# Mutating a minibinder against a DinB-like protein

The target was a DinB-like domain-containing protein from Balneolaceae.

Target sequence: MELLQQFEENTGQLADLIGSFSEGDFFIKPSEEEWSAAEVLEHLYRSEFGVARLFLGESTRIERRPDTLVQKMEDSLLNFSKKTKAPEVIQPTKNQQNKNELLTSFKSNREKIAQAYSENEPTELCLMYKHPVYGSLTRFEWLSFCILHTKRHIHQLKEIRRKIS

Starting minibinder: MTLKETLEIAKKLAEEVGYKDFEFYIKSKDLTDENSTGSVRKYDDDFGEYSSLDIYDKDNELIGMFQLFENGSIMIMFEDK

In silico complex, binder last:
């Protein structure tokens, strides 16, 4: 319940920040080695693509505390002195979405995640697949990851906006 | 890439790591070269280094991802229709 409220607030914070970019600024890269706001939002959308399906899948009880990995994720993801590597150019799909279309896709997927989370046991370990960095996570830990990962990229988006303004 | 080419790569990678449910997921999606396409891209981001094989429907909407990570992990994600 409380974590789900944080997730909804987190979505709103991201949406407001994205909304503060004009359509043109949304696509501006501050340098060749840095992402545009569009690339950041696409990254966030892609990183959450399968989470709702994962929450609807098989899960099991665990012996460890169901939130054990949250602090590790927080320490890693909210360390802003550590720079994100410049990505290889992401080959966009043929269909380049404008700001509102991409944001709508992200928010629609977040609604699916919230629904799936609310209908399933948050303390159980998701079995369909593992997080590539943190391993097997409970639904609580996966939702926490989405919040923290987005907080990291909110910081990045604020830096992008500062640099291109 | 055609869907067939994309899926052959994904199947081979899934088999190399012992993932046995790949073909079941694909069959349940009713995907063909006529209704789907795929792409393969390399990433180096806050998930580390990985390749992503992405599947799109006839409306060019993302409907599935097959990812191979540097540590040998595989993630396969498909949206239910």
């Amino acid at each position: 319940m409380e974590l789900l409220q944080q997730f909804e607030e987190n979505t709103g914070q991201l949406a407001d920040l994205i909304g503060s970019f004009s359509e043109g600024d949304f696509f501006i890269k501050p340098s060749e080695e840095e992402w545009s706001a569009a690339e950041v939002l696409e990254h966030l959308y892609r990183s959450e693509f399968g989470v709702a399906r994962l929450f609807l899948g098989e899960s099991t009880r665990i012996e460890r505390r169901p939130d054990t990995l949250v602090q590790k994720m927080e320490d890693s993801l909210l360390n802003f002195s550590k720079k994100t590597k410049a990505p290889e150019v992401i080959q966009p799909t043929k269909n380049q979405q404008n700001k509102n279309e991409l944001l709508t896709s992200f928010k629609s997927n977040r609604e699916k995640i919230a629904q799936a989370y609310s209908e399933n046991e948050p303390t159980e370990l998701c079995l369909m697949y593992k997080h590539p960095v943190y391993g097997s996570l409970t639904r609580f830990e996966w939702l926490s990851f989405c919040i923290l990962h987005t907080k990291r990229h909110i910081h990045q988006l604020k830096e992008i906006r500062r640099k291109i303004s | 890439m055609t869907l067939k080419e994309t899926l052959e790569i994904a199947k081979k990678l899934a088999e190399e790591v012992g993932y046995k449910d790949f073909e079941f997921y694909i069959k349940s999606k009713d995907l063909t070269d006529e209704n789907s396409t795929g792409s393969v891209r390399k990433y180096d981001d806050d998930f580390g280094e990985y390749s992503s094989l992405d599947i799109y429907d006839k409306d060019n909407e993302l409907i599935g991802m097959f990812q191979l990570f540097e540590n040998g992990s595989i993630m396969i994600m498909f949206e239910d229709k």

All structures and effects described here were predicted by computation and assessed at the interface, not measured.

## Step 1: F47→L

The F47→L variant was predicted to bind about as well as the starting design. In a binder loop, F47 had lain against target H43, S47, H131, P132, F145 and H149. Leucine reached only H43 and F145, suggesting that a smaller hydrophobic group could suffice. The mutation was not kept.

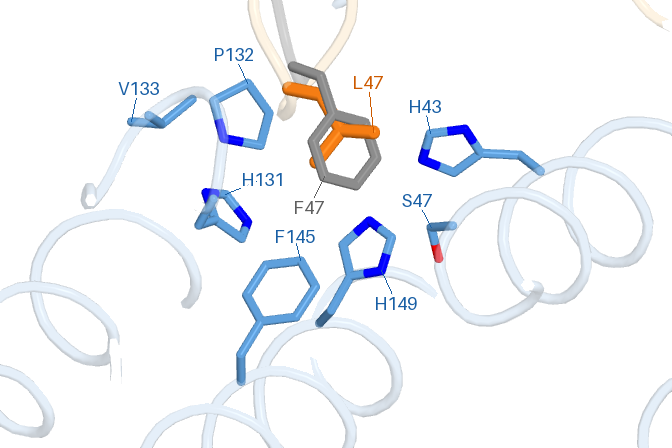
F47→L near target H43, H131 and F145, with the old side chain gray, the new one orange and target residues blue. Here and below, any dashes link polar atoms that lie close in one sampled model; some don't hold up in repeat predictions, and the text doesn't count them.

## Step 2: F47→D/M75→S

Compared with the starting design, F47→D/M75→S produced looser predicted binding. Binder D47 hydrogen-bonded to target H131 and touched P132 but gave up the other phenylalanine contacts, while binder S75 lost methionine's hold on target Y129 and P132. A charge may have suited the largely aromatic pocket poorly, although either mutation could have contributed. Both were discarded.

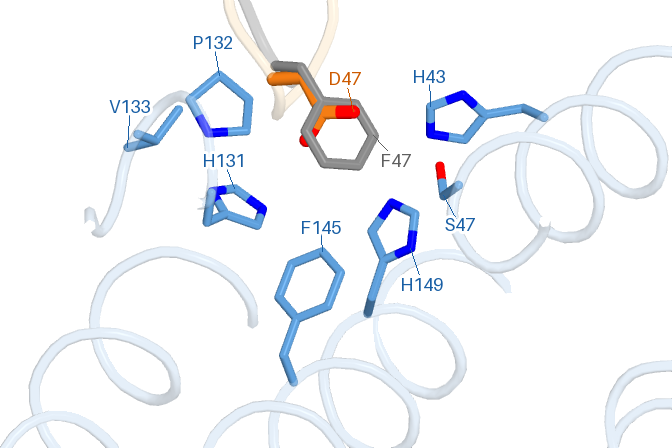
F47→D near target H43, H131, P132 and F145.

## Step 3: V40→A/D54→L/I76→T

V40→A/D54→L/I76→T was expected to weaken binding greatly, and the variant was dropped. No reliable placement on the target emerged. Binder D54 had formed a salt bridge with target R46, which leucine could not supply, whereas binder V40 had only grazed the target and I76 had made no lasting contact. The missing charge was a plausible but unisolated cause.

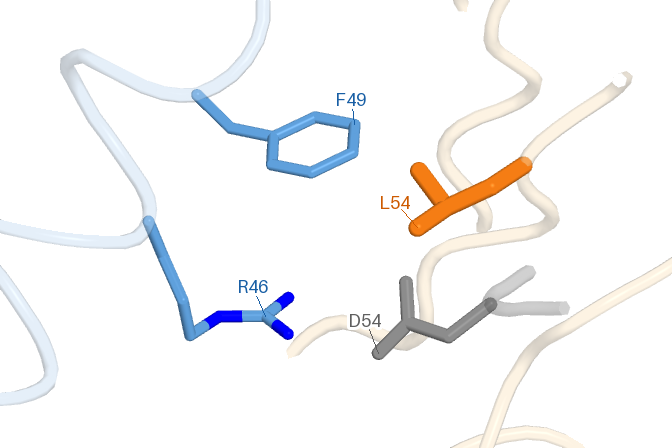
D54→L near target R46 and F49, with the variant superimposed on the earlier design's pose.

## Step 4: G64→A/M75→S/M77→P

The G64→A/M75→S/M77→P variant was predicted to hold the target about as tightly as the starting design. Binder A64, like glycine, only brushed target F49. Binder P77 lost methionine's contacts with target F49, G50 and Y129, while S75 left target P132 but hydrogen-bonded to Y129. New binder contacts with target V89 and Q91 may have offset the losses. None of the mutations was retained.

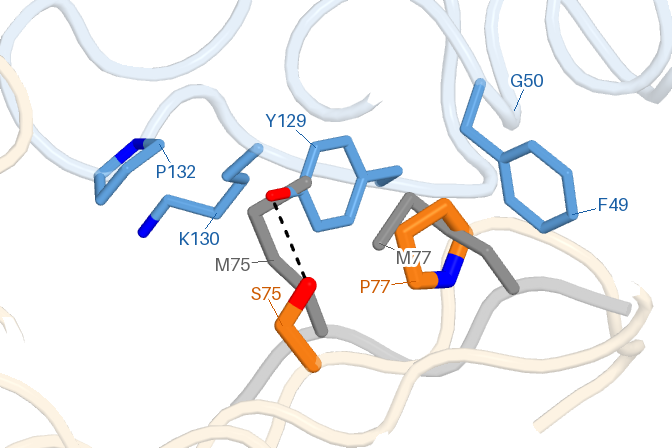
M75→S and M77→P near target F49, Y129 and P132.

## Step 5: D45→T

The D45→T variant bound far worse in the prediction and was rejected. Binder D45, in the same loop as F47, had rested against target W35 and H43. With threonine, no dependable complex was modelled. Losing the carboxylate, or branching next to the backbone, may have disturbed this loop.

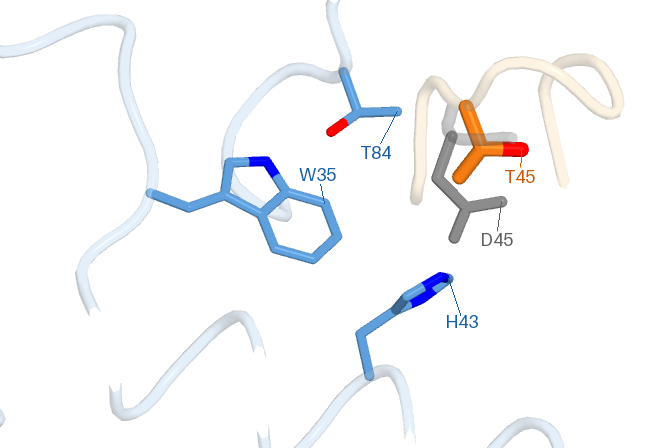
D45→T near target W35, H43 and T84.

## Step 6: E61→K/L68→F

Relative to the starting design, E61→K/L68→F produced tighter predicted binding, and the variant became the best design so far. Neither position, one in a binder loop and one in its third strand, touched the target consistently before or after. Binder N71 gained a hydrogen bond to the backbone of target P132, so any benefit was probably indirect.

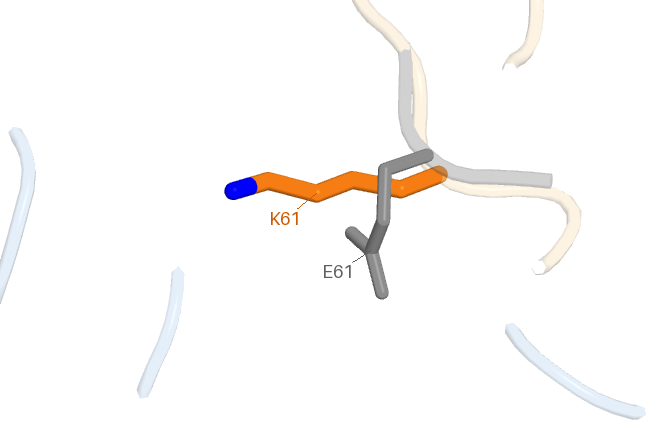
E61→K, with no target residue near enough to be drawn.

## Step 7: D45→Y/D59→N

D45→Y/D59→N was expected to weaken binding sharply and was not kept. Binder Y45 still lay against target W35 and H43 but lacked the hydrogen bond that aspartate had made to H43 in the best design so far. Nearby, binder F47 lost contact with target H43, S47 and H149. Binder position 59 lost only a glancing contact with target N95. Together with step 5, this suggested that the loop depended on aspartate at position 45.

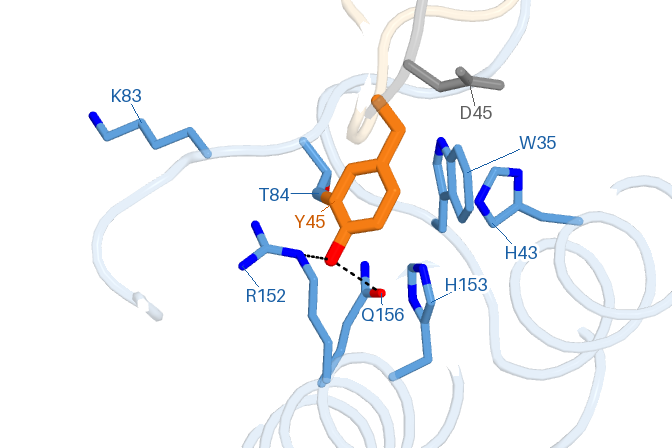
D45→Y near target W35, H43 and H153.

## Step 8: M77→A

Taken alone, M77→A gave predicted binding comparable to that of the best design so far. In the binder's fourth strand, methionine had touched target G50 and Y129, and alanine touched F49 instead. As in step 4, the long side chain seemed dispensable, but methionine stayed.

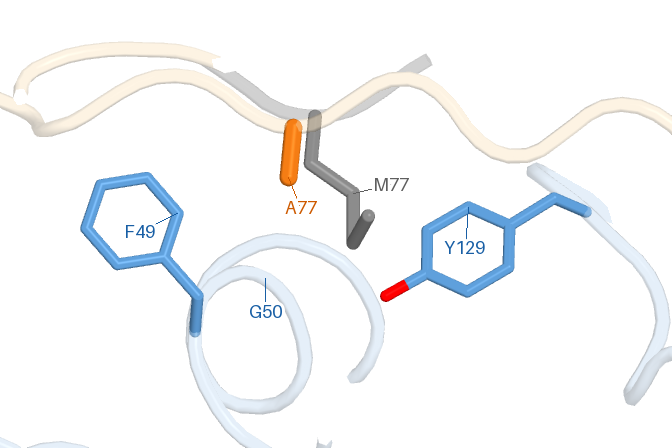
M77→A near target F49, G50 and Y129.

## Step 9: M75→S

The M75→S variant was predicted to bind about equally well and was not adopted. Serine kept contact with target Y129 but lost P132. Elsewhere, binder D46 gained a salt bridge with target R152, while binder N71 lost its hydrogen bond. This tolerance pointed to F47→D as the likelier liability in step 2, although the background had since changed.

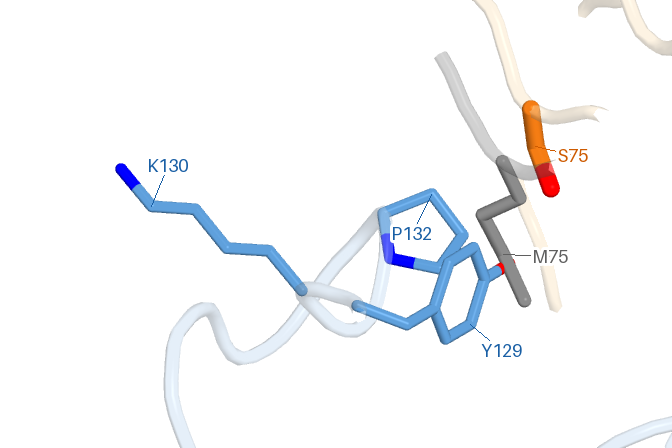
M75→S near target Y129, K130 and P132.

## Step 10: S52→D/M75→L/D80→E

Against the best design so far, S52→D/M75→L/D80→E produced looser modelled binding and was discarded. Binder D52 replaced serine's hydrogen bond to target R46 with a salt bridge, and E80 preserved the salt bridge to target R53. Binder L75 lost target P132, but serine had done so without penalty. The contacts offered no clear explanation, and an added charge pair did not guarantee a gain.

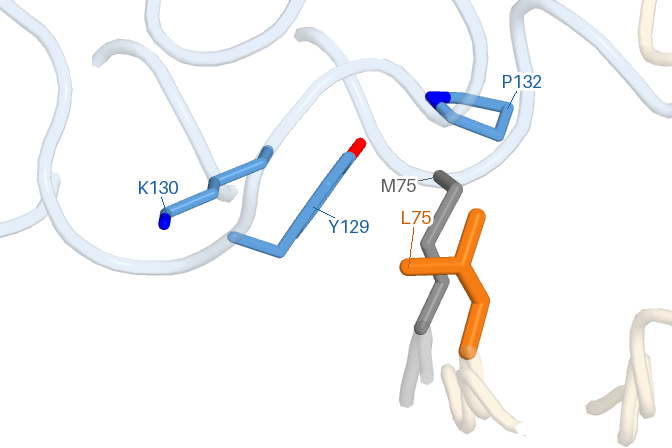
M75→L near target Y129, K130 and P132.

## Step 11: Y43→H

Y43→H was expected to improve binding and was carried forward. In the binder's first strand, tyrosine had hydrogen-bonded to target R46 and leaned on R46 and I90. The smaller histidine touched target P87 instead, and binder V40 gained packing and a backbone hydrogen bond with target I90. Removing bulk may have let the binder and target strands settle together, although that bond had also appeared in step 10.

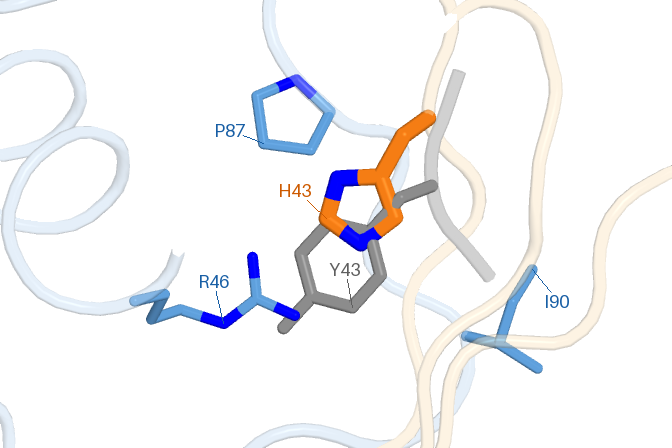
Y43→H near target R46, P87 and I90.

## Step 12: M77→A/E79→N

The M77→A/E79→N variant was predicted to hold the target less tightly than the best design so far, and was dropped. Binder A77 kept target F49 but lost G50 and Y129, while position 79 touched F49 before and after. Since M77→A had been neutral in an earlier background, losing the negative charge at 79 may have mattered, though no lost contact there showed it.

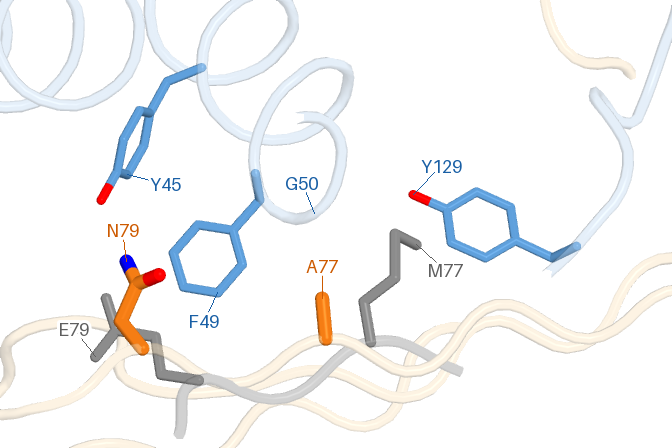
M77→A and E79→N near target Y45, F49 and Y129.

## Step 13: Y19→F/K29→Y/F47→Y

The Y19→F/K29→Y/F47→Y variant bound better in the prediction and became the best design so far. Binder positions 19 and 29 made no lasting target contact. Binder Y47 kept phenylalanine's contacts and reached target H149, which F47 had ceased to touch, and the backbone of binder F78 gained a hydrogen bond to target R53. A ring with a polar tip plausibly suited the histidine-lined pocket, but its contribution was not isolated.

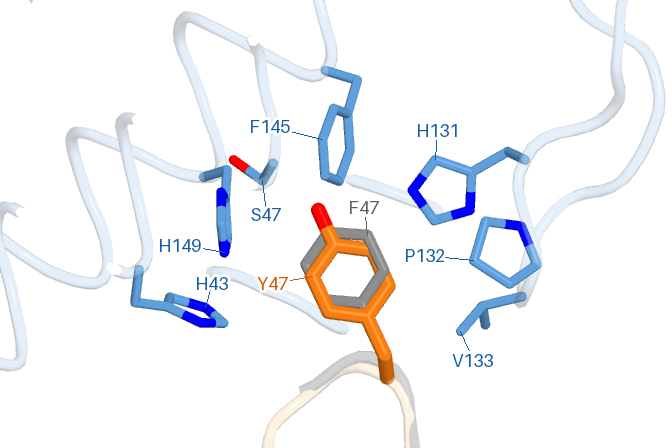
F47→Y near target H43, H131, F145 and H149.

## Step 14: V40→W/L62→V

Compared with the best design so far, V40→W/L62→V produced looser predicted binding and was rejected. Binder W40 preserved the backbone pairing with target I90 and Q91, and V62 still touched target Y45 and F49. However, binder R41 lost contact with target E88 and V89, and binder T6 with Q91. Tryptophan may have crowded the paired strands, or the shorter valine may have packed less well.

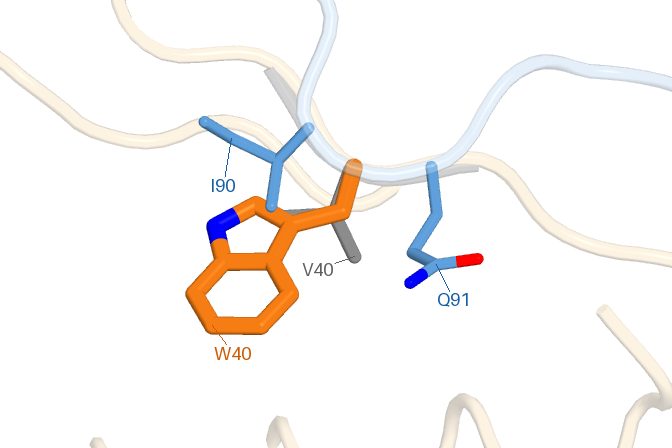
V40→W near target I90 and Q91.

## Step 15: V40→E/M65→V/F69→M

V40→E/M65→V/F69→M was expected to weaken binding severely and was discarded. No trustworthy bound arrangement was found. Binder V40 had paired with the target strand, M65 had covered target R46 and F49, and F69 had rested on target P132. Adding charge beside target I90 or reshaping either of the other hydrophobic contacts could have been responsible.

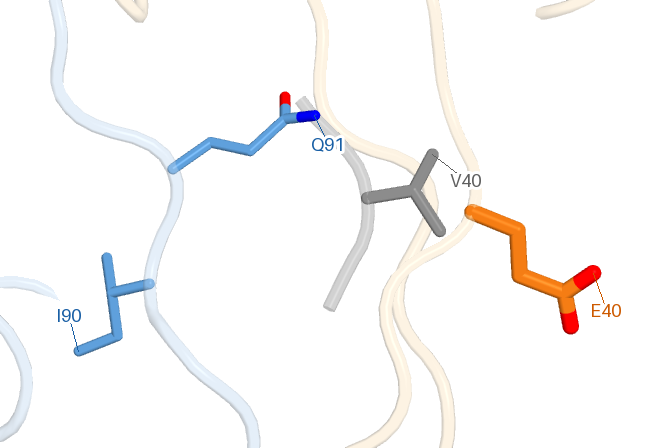
V40→E near target I90 and Q91.

## Step 16: M65→F

Taken alone, M65→F was predicted to bind less tightly than the best design so far, and was not kept. Phenylalanine touched target R46 and F49, as methionine had, but binder D54 no longer packed against R46. The rigid ring may have fitted this site less well than flexible methionine.

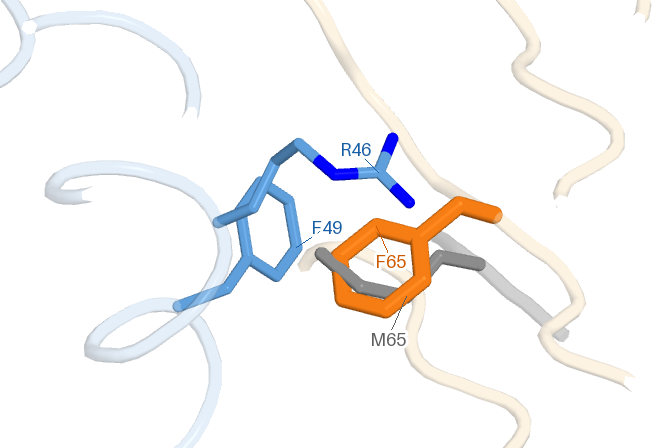
M65→F near target R46 and F49.

## The final design and the target's preferences

The best design overall came from step 13 and carried Y19→F/K29→Y/Y43→H/F47→Y/E61→K/L68→F. Its interface was modelled with confidence, and its predicted binding was far better than that of the starting design.

Final sequence: MTLKETLEIAKKLAEEVGFKDFEFYIKSYDLTDENSTGSVRKHDDDYGEYSSLDIYDKDNKLIGMFQFFENGSIMIMFEDK

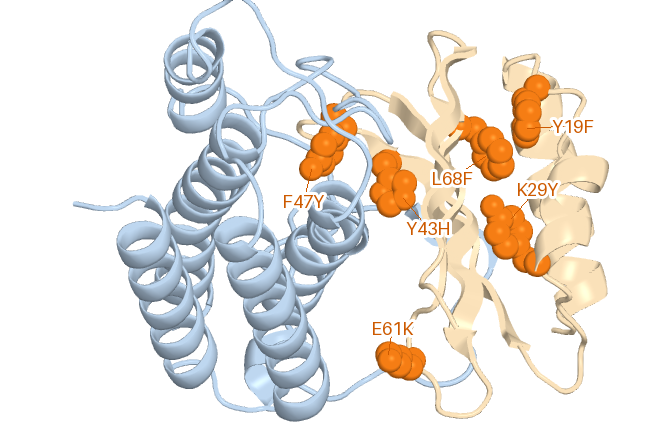
The final complex, with the target pale blue, the binder pale orange and side chains that differ from the start as orange spheres.

The predictions favored a binder loop with aspartate at 45, against target W35 and H43, and a hydrophobic or aromatic residue at 47, with tyrosine in the best design. Between them, binder D46 hydrogen-bonded to target H43, H149 and H153, though it was never varied. They also favored backbone pairing of binder residues 40 to 44 along target K85 to Q91, with valine at 40 and histidine rather than tyrosine at 43. Around target R46 and F49, the preferred design offered serine at 52, aspartate at 54 and methionine at 65. Binder positions 75 and 77 each tolerated a small side chain.

The predictions argued most directly against threonine at binder position 45 and phenylalanine at 65. On the weaker evidence of combined mutations, they also discouraged tyrosine at 45, negative charge at 47, bulk or charge at 40, and removal of the acidic side chains at 54 and 79.